The starting design is a 64-residue minibinder that sets two helices and a pair of strands against an SCP domain-containing protein from Paramecium.

Target: MIVVILSFTILNLSSQVSAQPQESNCNIISKSLNSKQASQFEYNLNAIRNQVAMGRRANHKGQIQPASDMHIATWSQELAKLAQKCSETCPEHPLYCRHYKAQQGFLIHKQLVHTDKWNIDPDLILNEWMQSKQSSQQLLQSMLFQIGCGKAMSSNLGEYVVYVVCYFDYPNKQEPYRPSSSLNVANSCRLGRSSSYTALCTSPYQKEQGVMQLTRRHREIVSK

Starting binder: MELTREQLVEVFKALLREIFGDDDEPDTVYDTDWDLIIVDNATEEQLRRLIAIAAEVIERAKRQ

Here is the predicted structure of the unmutated complex.
């Protein structure tokens, strides 16, 4: 799997094919994440955020820098519906998605595969995003409370392309979290610390406390 | 005749209005390098790339 992905990325041959006439259309042959994959996106995102916040993983600048205000992210069916609709447009950029809003974050994964039976791995996708500054910066937004993802596969002339889109309820700001010392990890949690992750704050959409079931978007709760 | 940066901003805004509608035109977008930028402050190079993308989005919508 890694060798196949790297070979396609390195060779750049798909860019020459994409320059041909506009006969290639977005022909969706399968779609949707299953519930296990959705849970894996949520779990693995929080694992990454927890590791960065406690100073056990390098951040978006390649630095070991703990966080005082990193929040747990929870799955949002509303965001997942938007991400699913976006994935079905074969998106090369967020402007392909009619539900684009500047107050949201999003990431797009595009992968050429050789079978219509390709099974995505959310952990691999999240770790790929952690390898670039801009995508890792999005994953590490401390005020990100919700994630929702969608998947589609297109087919054209025996080639298959998988699109995975994740929407987040906080945009990709340059300073994603508040740096802290190792003594101040999760010391700026407005709603208390998470019981599930040692270095993360409880968020207003988190069900662990059961008290703050907010269905409203985070921009009404946090400052711009 | 080459357009000025300010003229490119107005072209891009018109394309955004066609994509999103007049009431939902975004004032910030991601560029092609995934930086979140303010449309009014975009460089000429960013605008030319974003205009090309927006035009393709509109063209796809006409074909479907």

The binder's helices gather around the target's L95 and Y96. Its first strand makes backbone hydrogen bonds to target H93 and Y100, and its second reaches target P94, I108 and Q134. All structures and binding outcomes here are computed, and none has been checked by experiment. Substitutions are always in the binder, and the starting design is the first running best.

Q: Does the V29E+D31E+D35W+L50V candidate hold onto the target as well as before?

A: No, it is predicted to hold far less well. No reliable pose emerges. Binder D31 had a backbone hydrogen bond to target H93, and D35 a hydrogen bond to target Q134, while V29 and L50 made only glancing contact. Added charge or bulk may disturb the strands, but no single cause is isolated.

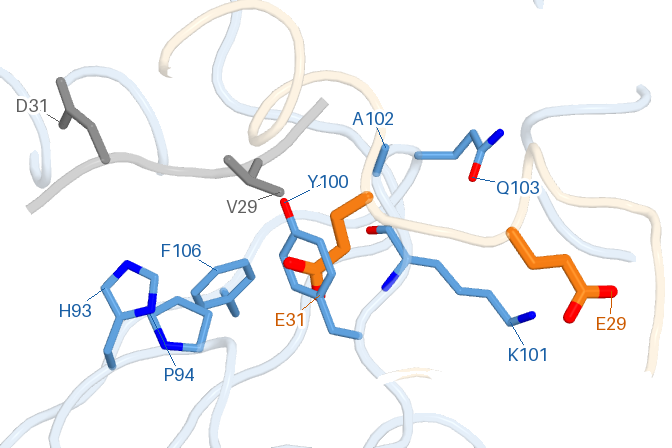
D31E and V29E overlaid on the earlier pose near target H93, P94 and Y100, with old side chains gray, new ones orange and target residues blue. In every panel, a dashed line is a polar contact in that particular model; the text counts only contacts that most of the models share.

Q: Does D31K+R60E reduce the binder's affinity for the target?

A: Yes, predicted affinity falls sharply. The candidate has no dependable placement. Both substitutions reverse a charge, and glutamate cannot donate the hydrogen bond that binder R60 makes to the target's T89 backbone, though either could be responsible.

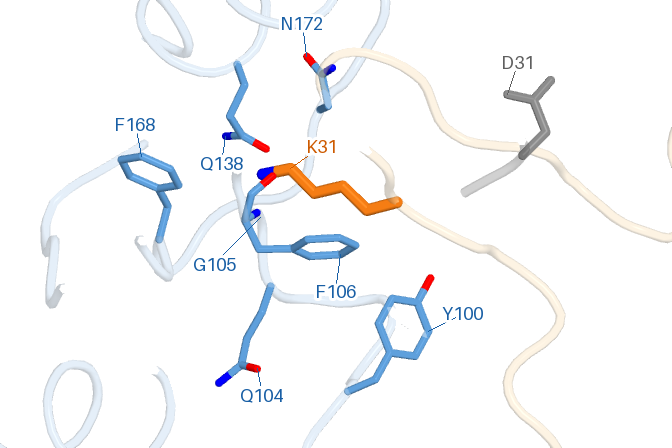
D31K overlaid on the earlier pose, with target Y100, F106 and N172.

Q: What is the expected binding outcome of V11I+Y30F+W34D+R60E?

A: Likely much impaired relative to the running best. The pose becomes uncertain. Binder V11 had no stable contact, but Y30F removes the hydroxyl from a residue hydrogen-bonded to target Q138, W34D removes a ring lying against target P94 and I108, and R60E recurs.

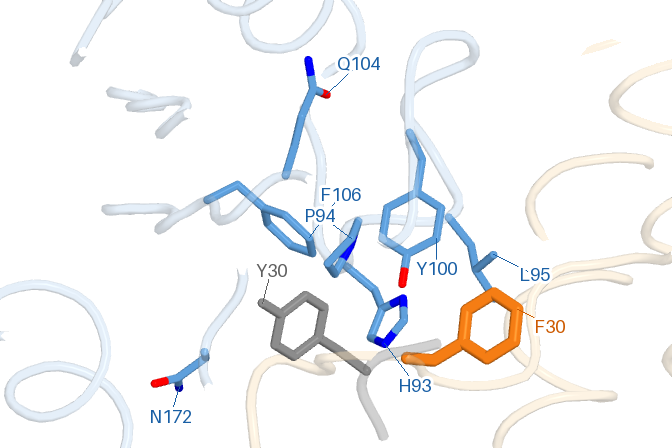
Y30F overlaid on the earlier pose, with target P94, Y100 and F106.

Q: Where does D35L+E56K+R60H+R63Y land relative to the running best?

A: Far below it in predicted binding. No clear pose forms. Leucine cannot keep binder D35's side-chain hydrogen bond to target Q134, and E56 and R60, both resting on target Y96, change together. Binder R63 had no lasting contact to lose.

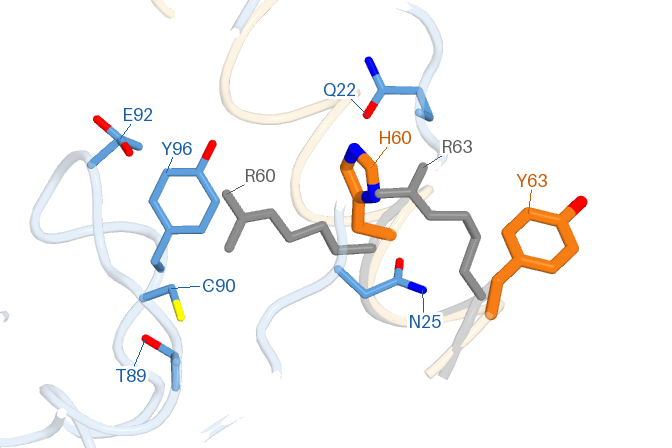
R60H and R63Y overlaid on the earlier pose, with target T89, E92 and Y96.

Q: Could Y30H weaken the interaction with the target?

A: Yes, it likely weakens it. Binder Y30 nestled among target P94, Y100, F106 and N172, whereas histidine only grazes target Q134, N172 and Q174. The binder shifts, with E18 and I19 finding target Y100 and K101 as F20 leaves target L95 and Y100. The larger tyrosine appears to anchor the pose.

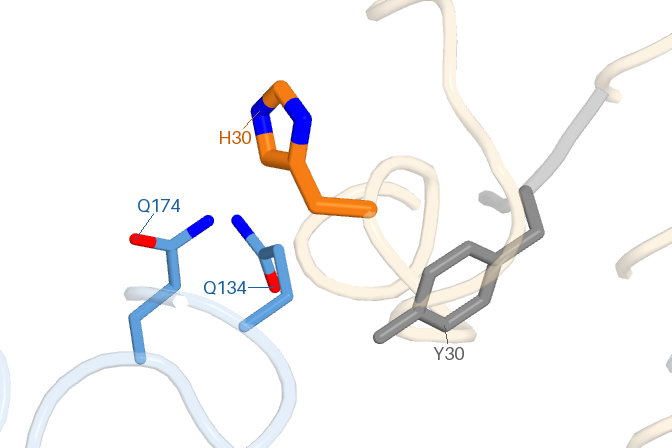
Y30H, with the old binder overlaid on the new pose, near target Q134 and Q174.

Q: Does the F12A+V57M candidate hold onto the target as well as before?

A: No, its modelled hold is much weaker. It finds no convincing pose. Binder F12 and V57 both covered target L95, and V57 also met target Y96. Alanine may leave a gap, or the longer methionine may crowd this hydrophobic patch.

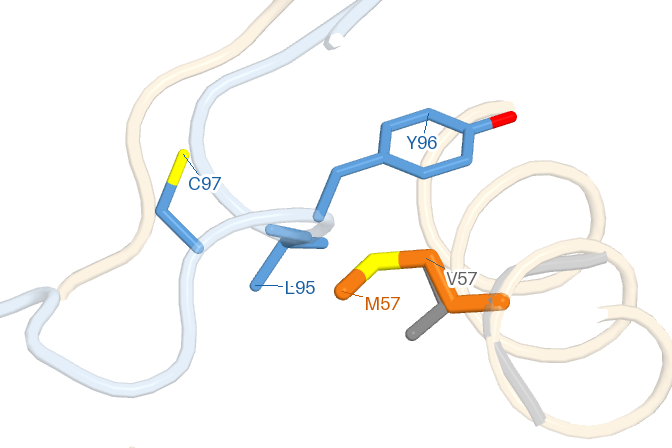
V57M overlaid on the earlier pose, with target L95, Y96 and C97.

Q: Does T28S+W34D reduce the binder's affinity for the target?

A: Yes, it is predicted to reduce it. The placement is unreliable. Serine could in principle keep binder T28's backbone hydrogen bond to target Y100. Aspartate, however, puts a charge where W34 met the nonpolar target residues P94 and I108, a plausible but unproven cause.

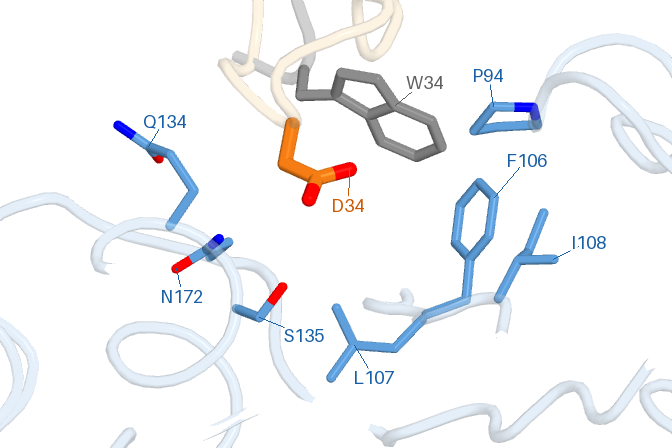
W34D with target P94, I108 and Q134.

Q: What is the expected binding outcome of F12D+D33M?

A: Likely severely impaired. No trustworthy pose remains. Binder D33 only brushed target Q134, so suspicion falls on replacing F12's ring with a charge beside target L95.

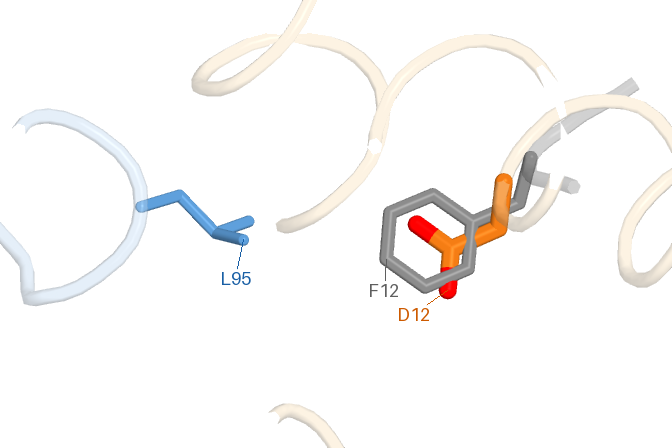
F12D overlaid on the earlier pose beside target L95.

Q: Where does W34G+D35E land relative to the running best?

A: Above it in predicted binding, so both substitutions carry forward. Binder G34 gives up tryptophan's contacts with target P94 and I108, and E35 loses the hydrogen bond to target Q134; both now touch the target only lightly. Binder Y30 gains a hydrogen bond to the target's Q104 backbone, suggesting that less bulk lets the strands settle differently.

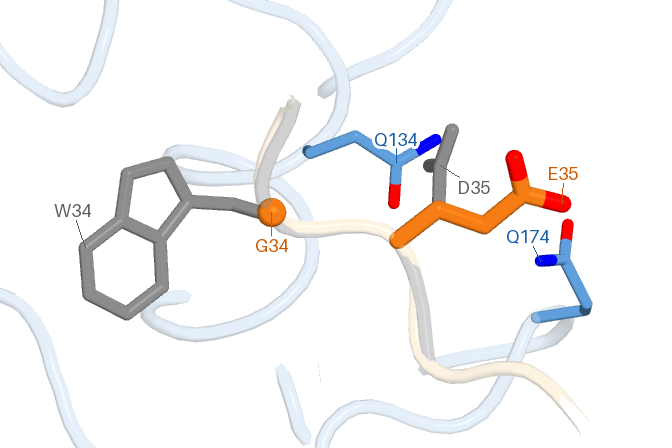
W34G and D35E, with the old binder overlaid on the new pose, near target Q134 and Q174.

Q: Could L8F+G34L weaken the interaction with the target?

A: Yes, it likely weakens it greatly. The binder has no well-defined position. Its L8 lay against target L13, and G34 skimmed target Q134 and N172. Both substitutions add bulk, and either might obstruct the fit.

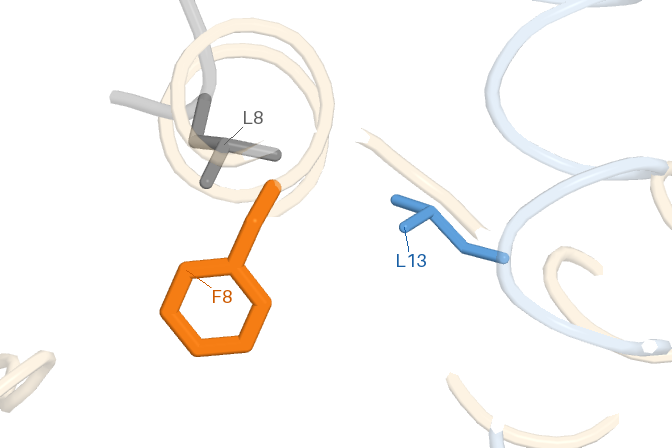
L8F overlaid on the earlier pose beside target L13.

Q: Does the I51L+R60Q candidate hold onto the target as well as before?

A: No, it is expected to hold less well. Binder residue 51 still meets target L13, but Q60 loses the hydrogen bond to target T89 and scarcely reaches target Y96. The pose moves: binder L36 and I53 gain contacts, while Y30 loses its packing against target Y100 and its bonds to the Q104 and N172 backbones. Glutamine may be too short.

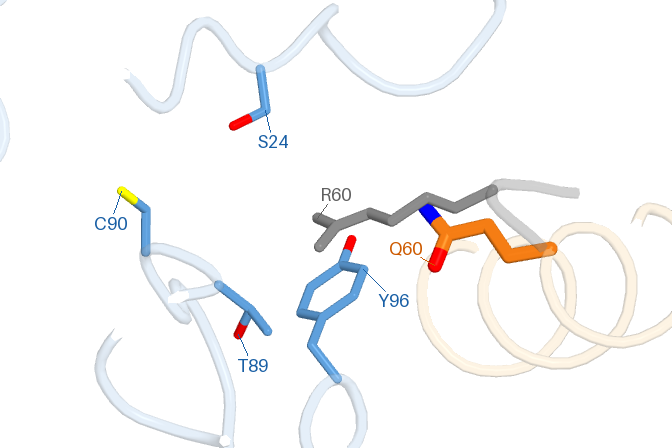
R60Q with target S24, T89 and Y96.

Q: Does R60E reduce the binder's affinity for the target?

A: Yes, predicted affinity drops steeply. This substitution alone leaves no credible pose. Arginine can stretch along target Y96 and donate a hydrogen bond to the T89 backbone, while glutamate is shorter, negative and no donor. That could account for the earlier losses involving R60E.

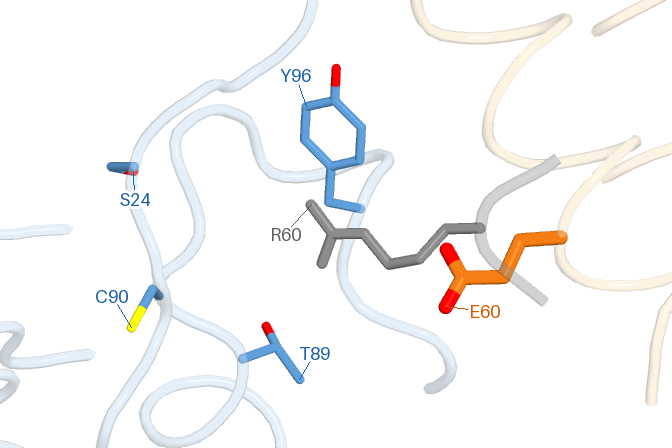
R60E with target T89, C90 and Y96.

Q: What is the expected binding outcome of T28D+E56D?

A: Likely improved, making this the running best. Binder D56 keeps glutamate's contact with target Y96 and adds a hydrogen bond, and I53 also settles against that ring. Binder D28 loses the backbone bond to target Y100. The shorter acid at 56 may suit the tyrosine's hydroxyl, though its effect is not isolated.

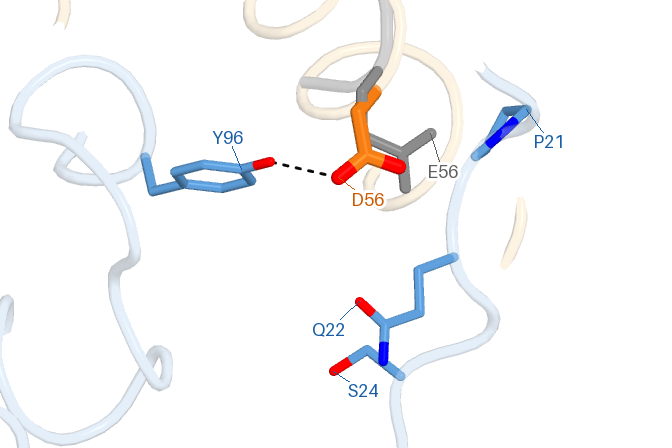
E56D with target Q22, S24 and Y96.

Q: Where does I53V land relative to the running best?

A: Above it in predicted binding, and it is kept. Valine retains target H93 and L95 but releases Y96. Binder I19 and F20 gain target R98, and V29 gains target L95, while Y30 loses two backbone hydrogen bonds and D56 some packing. The smaller side chain may let the binder reseat, but these mixed changes give no clear explanation.

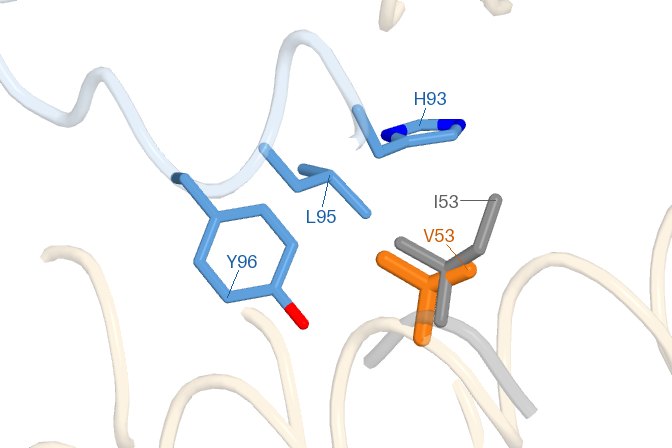
I53V with target H93, L95 and Y96.

Q: Could D31P+V53I+I58V+A61L weaken the interaction with the target?

A: Yes, it likely weakens it severely. No pose is secure. Proline removes the side chain and backbone NH available for binder D31's hydrogen bond to target H93, and may distort the strand. V53I undoes the preceding gain, while binder I58 and A61 had no persistent contacts.

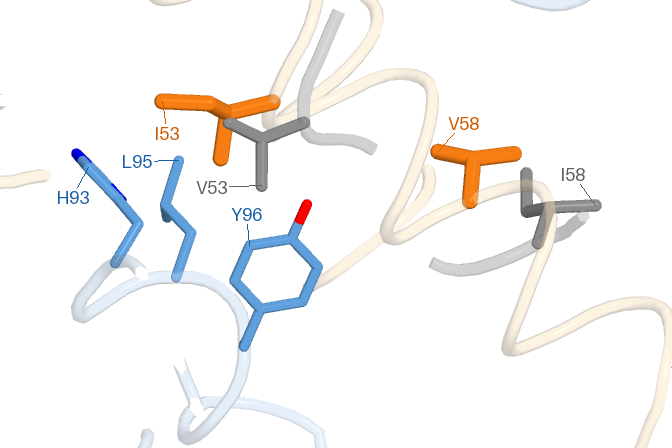
V53I and I58V with target H93, L95 and Y96.

Q: Does the I19S+D31N+E35V+D56N candidate hold onto the target as well as before?

A: No, it is predicted to hold far more weakly. Its placement is unresolved. All four positions touched the target: I19 at R98, D31 at H93, E35 at Q134 and D56 at Y96. Three negative charges and a hydrophobic side chain go at once, so blame cannot be assigned.

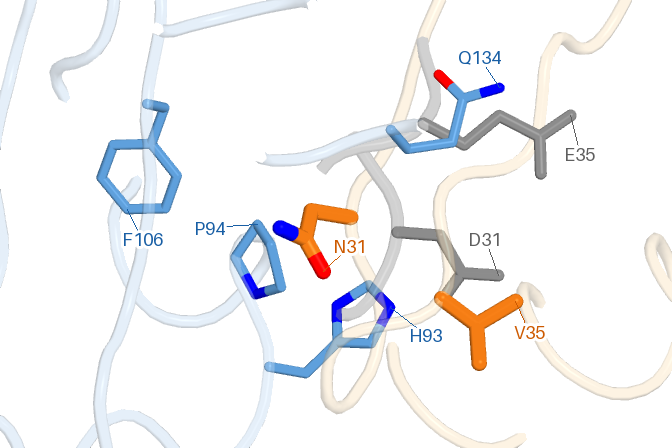
D31N and E35V overlaid on the earlier pose, with target H93, P94 and Q134.

Q: Does D27K+D31S+I58V+A61L reduce the binder's affinity for the target?

A: No, it raises predicted affinity, and all four are retained. Binder S31 merely brushes target H93, losing aspartate's hydrogen bond, and the other three make no regular contact. Binder Y30 recovers backbone bonds to target H93 and Y100, and V53 reaches target Y96, although some packing at target R98 and P94 goes. Better strand pairing may outweigh those losses.

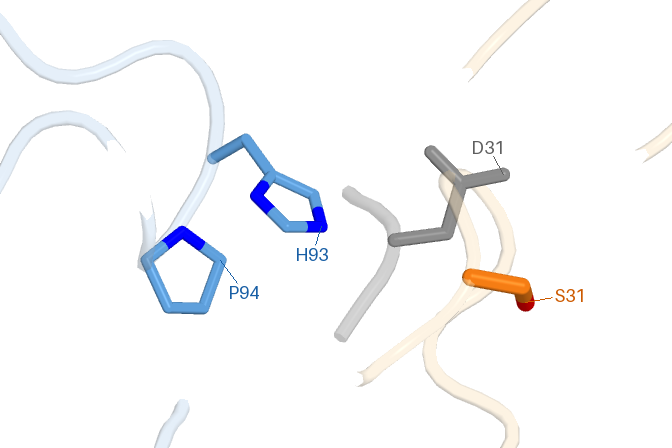
D31S with target H93 and P94.

Q: What is the expected binding outcome of F20K+Y30N+E59L+R63M?

A: Likely far worse than the running best. Binder K20 abandons phenylalanine's contacts with target L95 and Y100, and N30 trades tyrosine's whole network for target P94 alone. Positions 59 and 63 had little or no contact. The binder shifts, making new contacts elsewhere but breaking R60's bond to target T89. Losing two aromatic anchors is the probable cause.

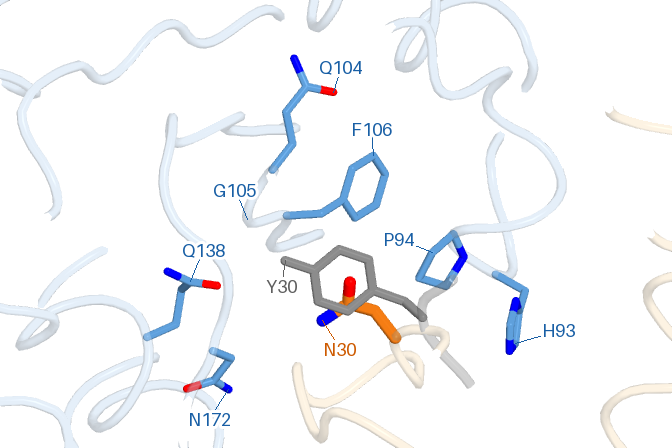
Y30N with target H93, Q104, F106 and N172.

The best design overall carries D27K+T28D+D31S+W34G+D35E+I53V+E56D+I58V+A61L. It has a confidently modelled interface and is predicted to bind far better than the start.

Final binder: MELTREQLVEVFKALLREIFGDDDEPKDVYSTDGELIIVDNATEEQLRRLIAVAADVVERLKRQ

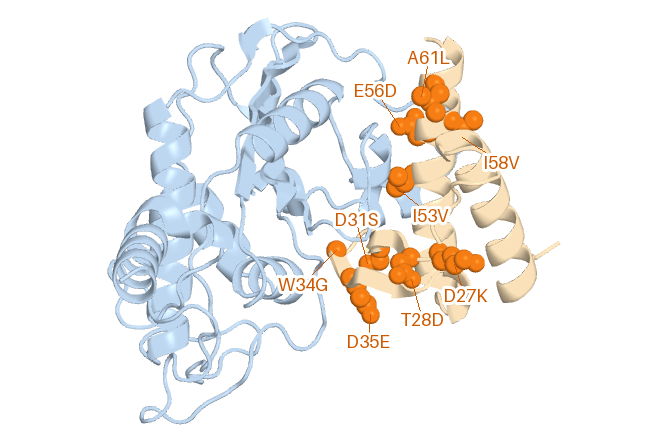
The final complex, with the target pale blue, the binder pale orange and side chains that differ from the start as orange spheres.

The predictions favor hydrophobic cover for target L95, supplied by binder F12, L16, F20, V53 and V57, with valine preferred to isoleucine at 53. Around target Y96 they favor a short hydrogen-bonding aspartate at binder 56 and an arginine at 60 that reaches the target's T89 backbone. They also favor tyrosine at binder 30, pairing through its backbone with target H93 and Y100 while its ring lies against Y100, F106 and N172.

With evidence only from combined substitutions, they lean toward serine at binder 31, glycine at 34, whose backbone bonds to target N172, and glutamate at 35 beside target Q134. The clearest things to avoid are histidine at 30 and glutamate at 60. Losing the aromatic rings at 12 or 20, proline at 31, and aspartate or leucine at 34 also accompany weaker predicted binding.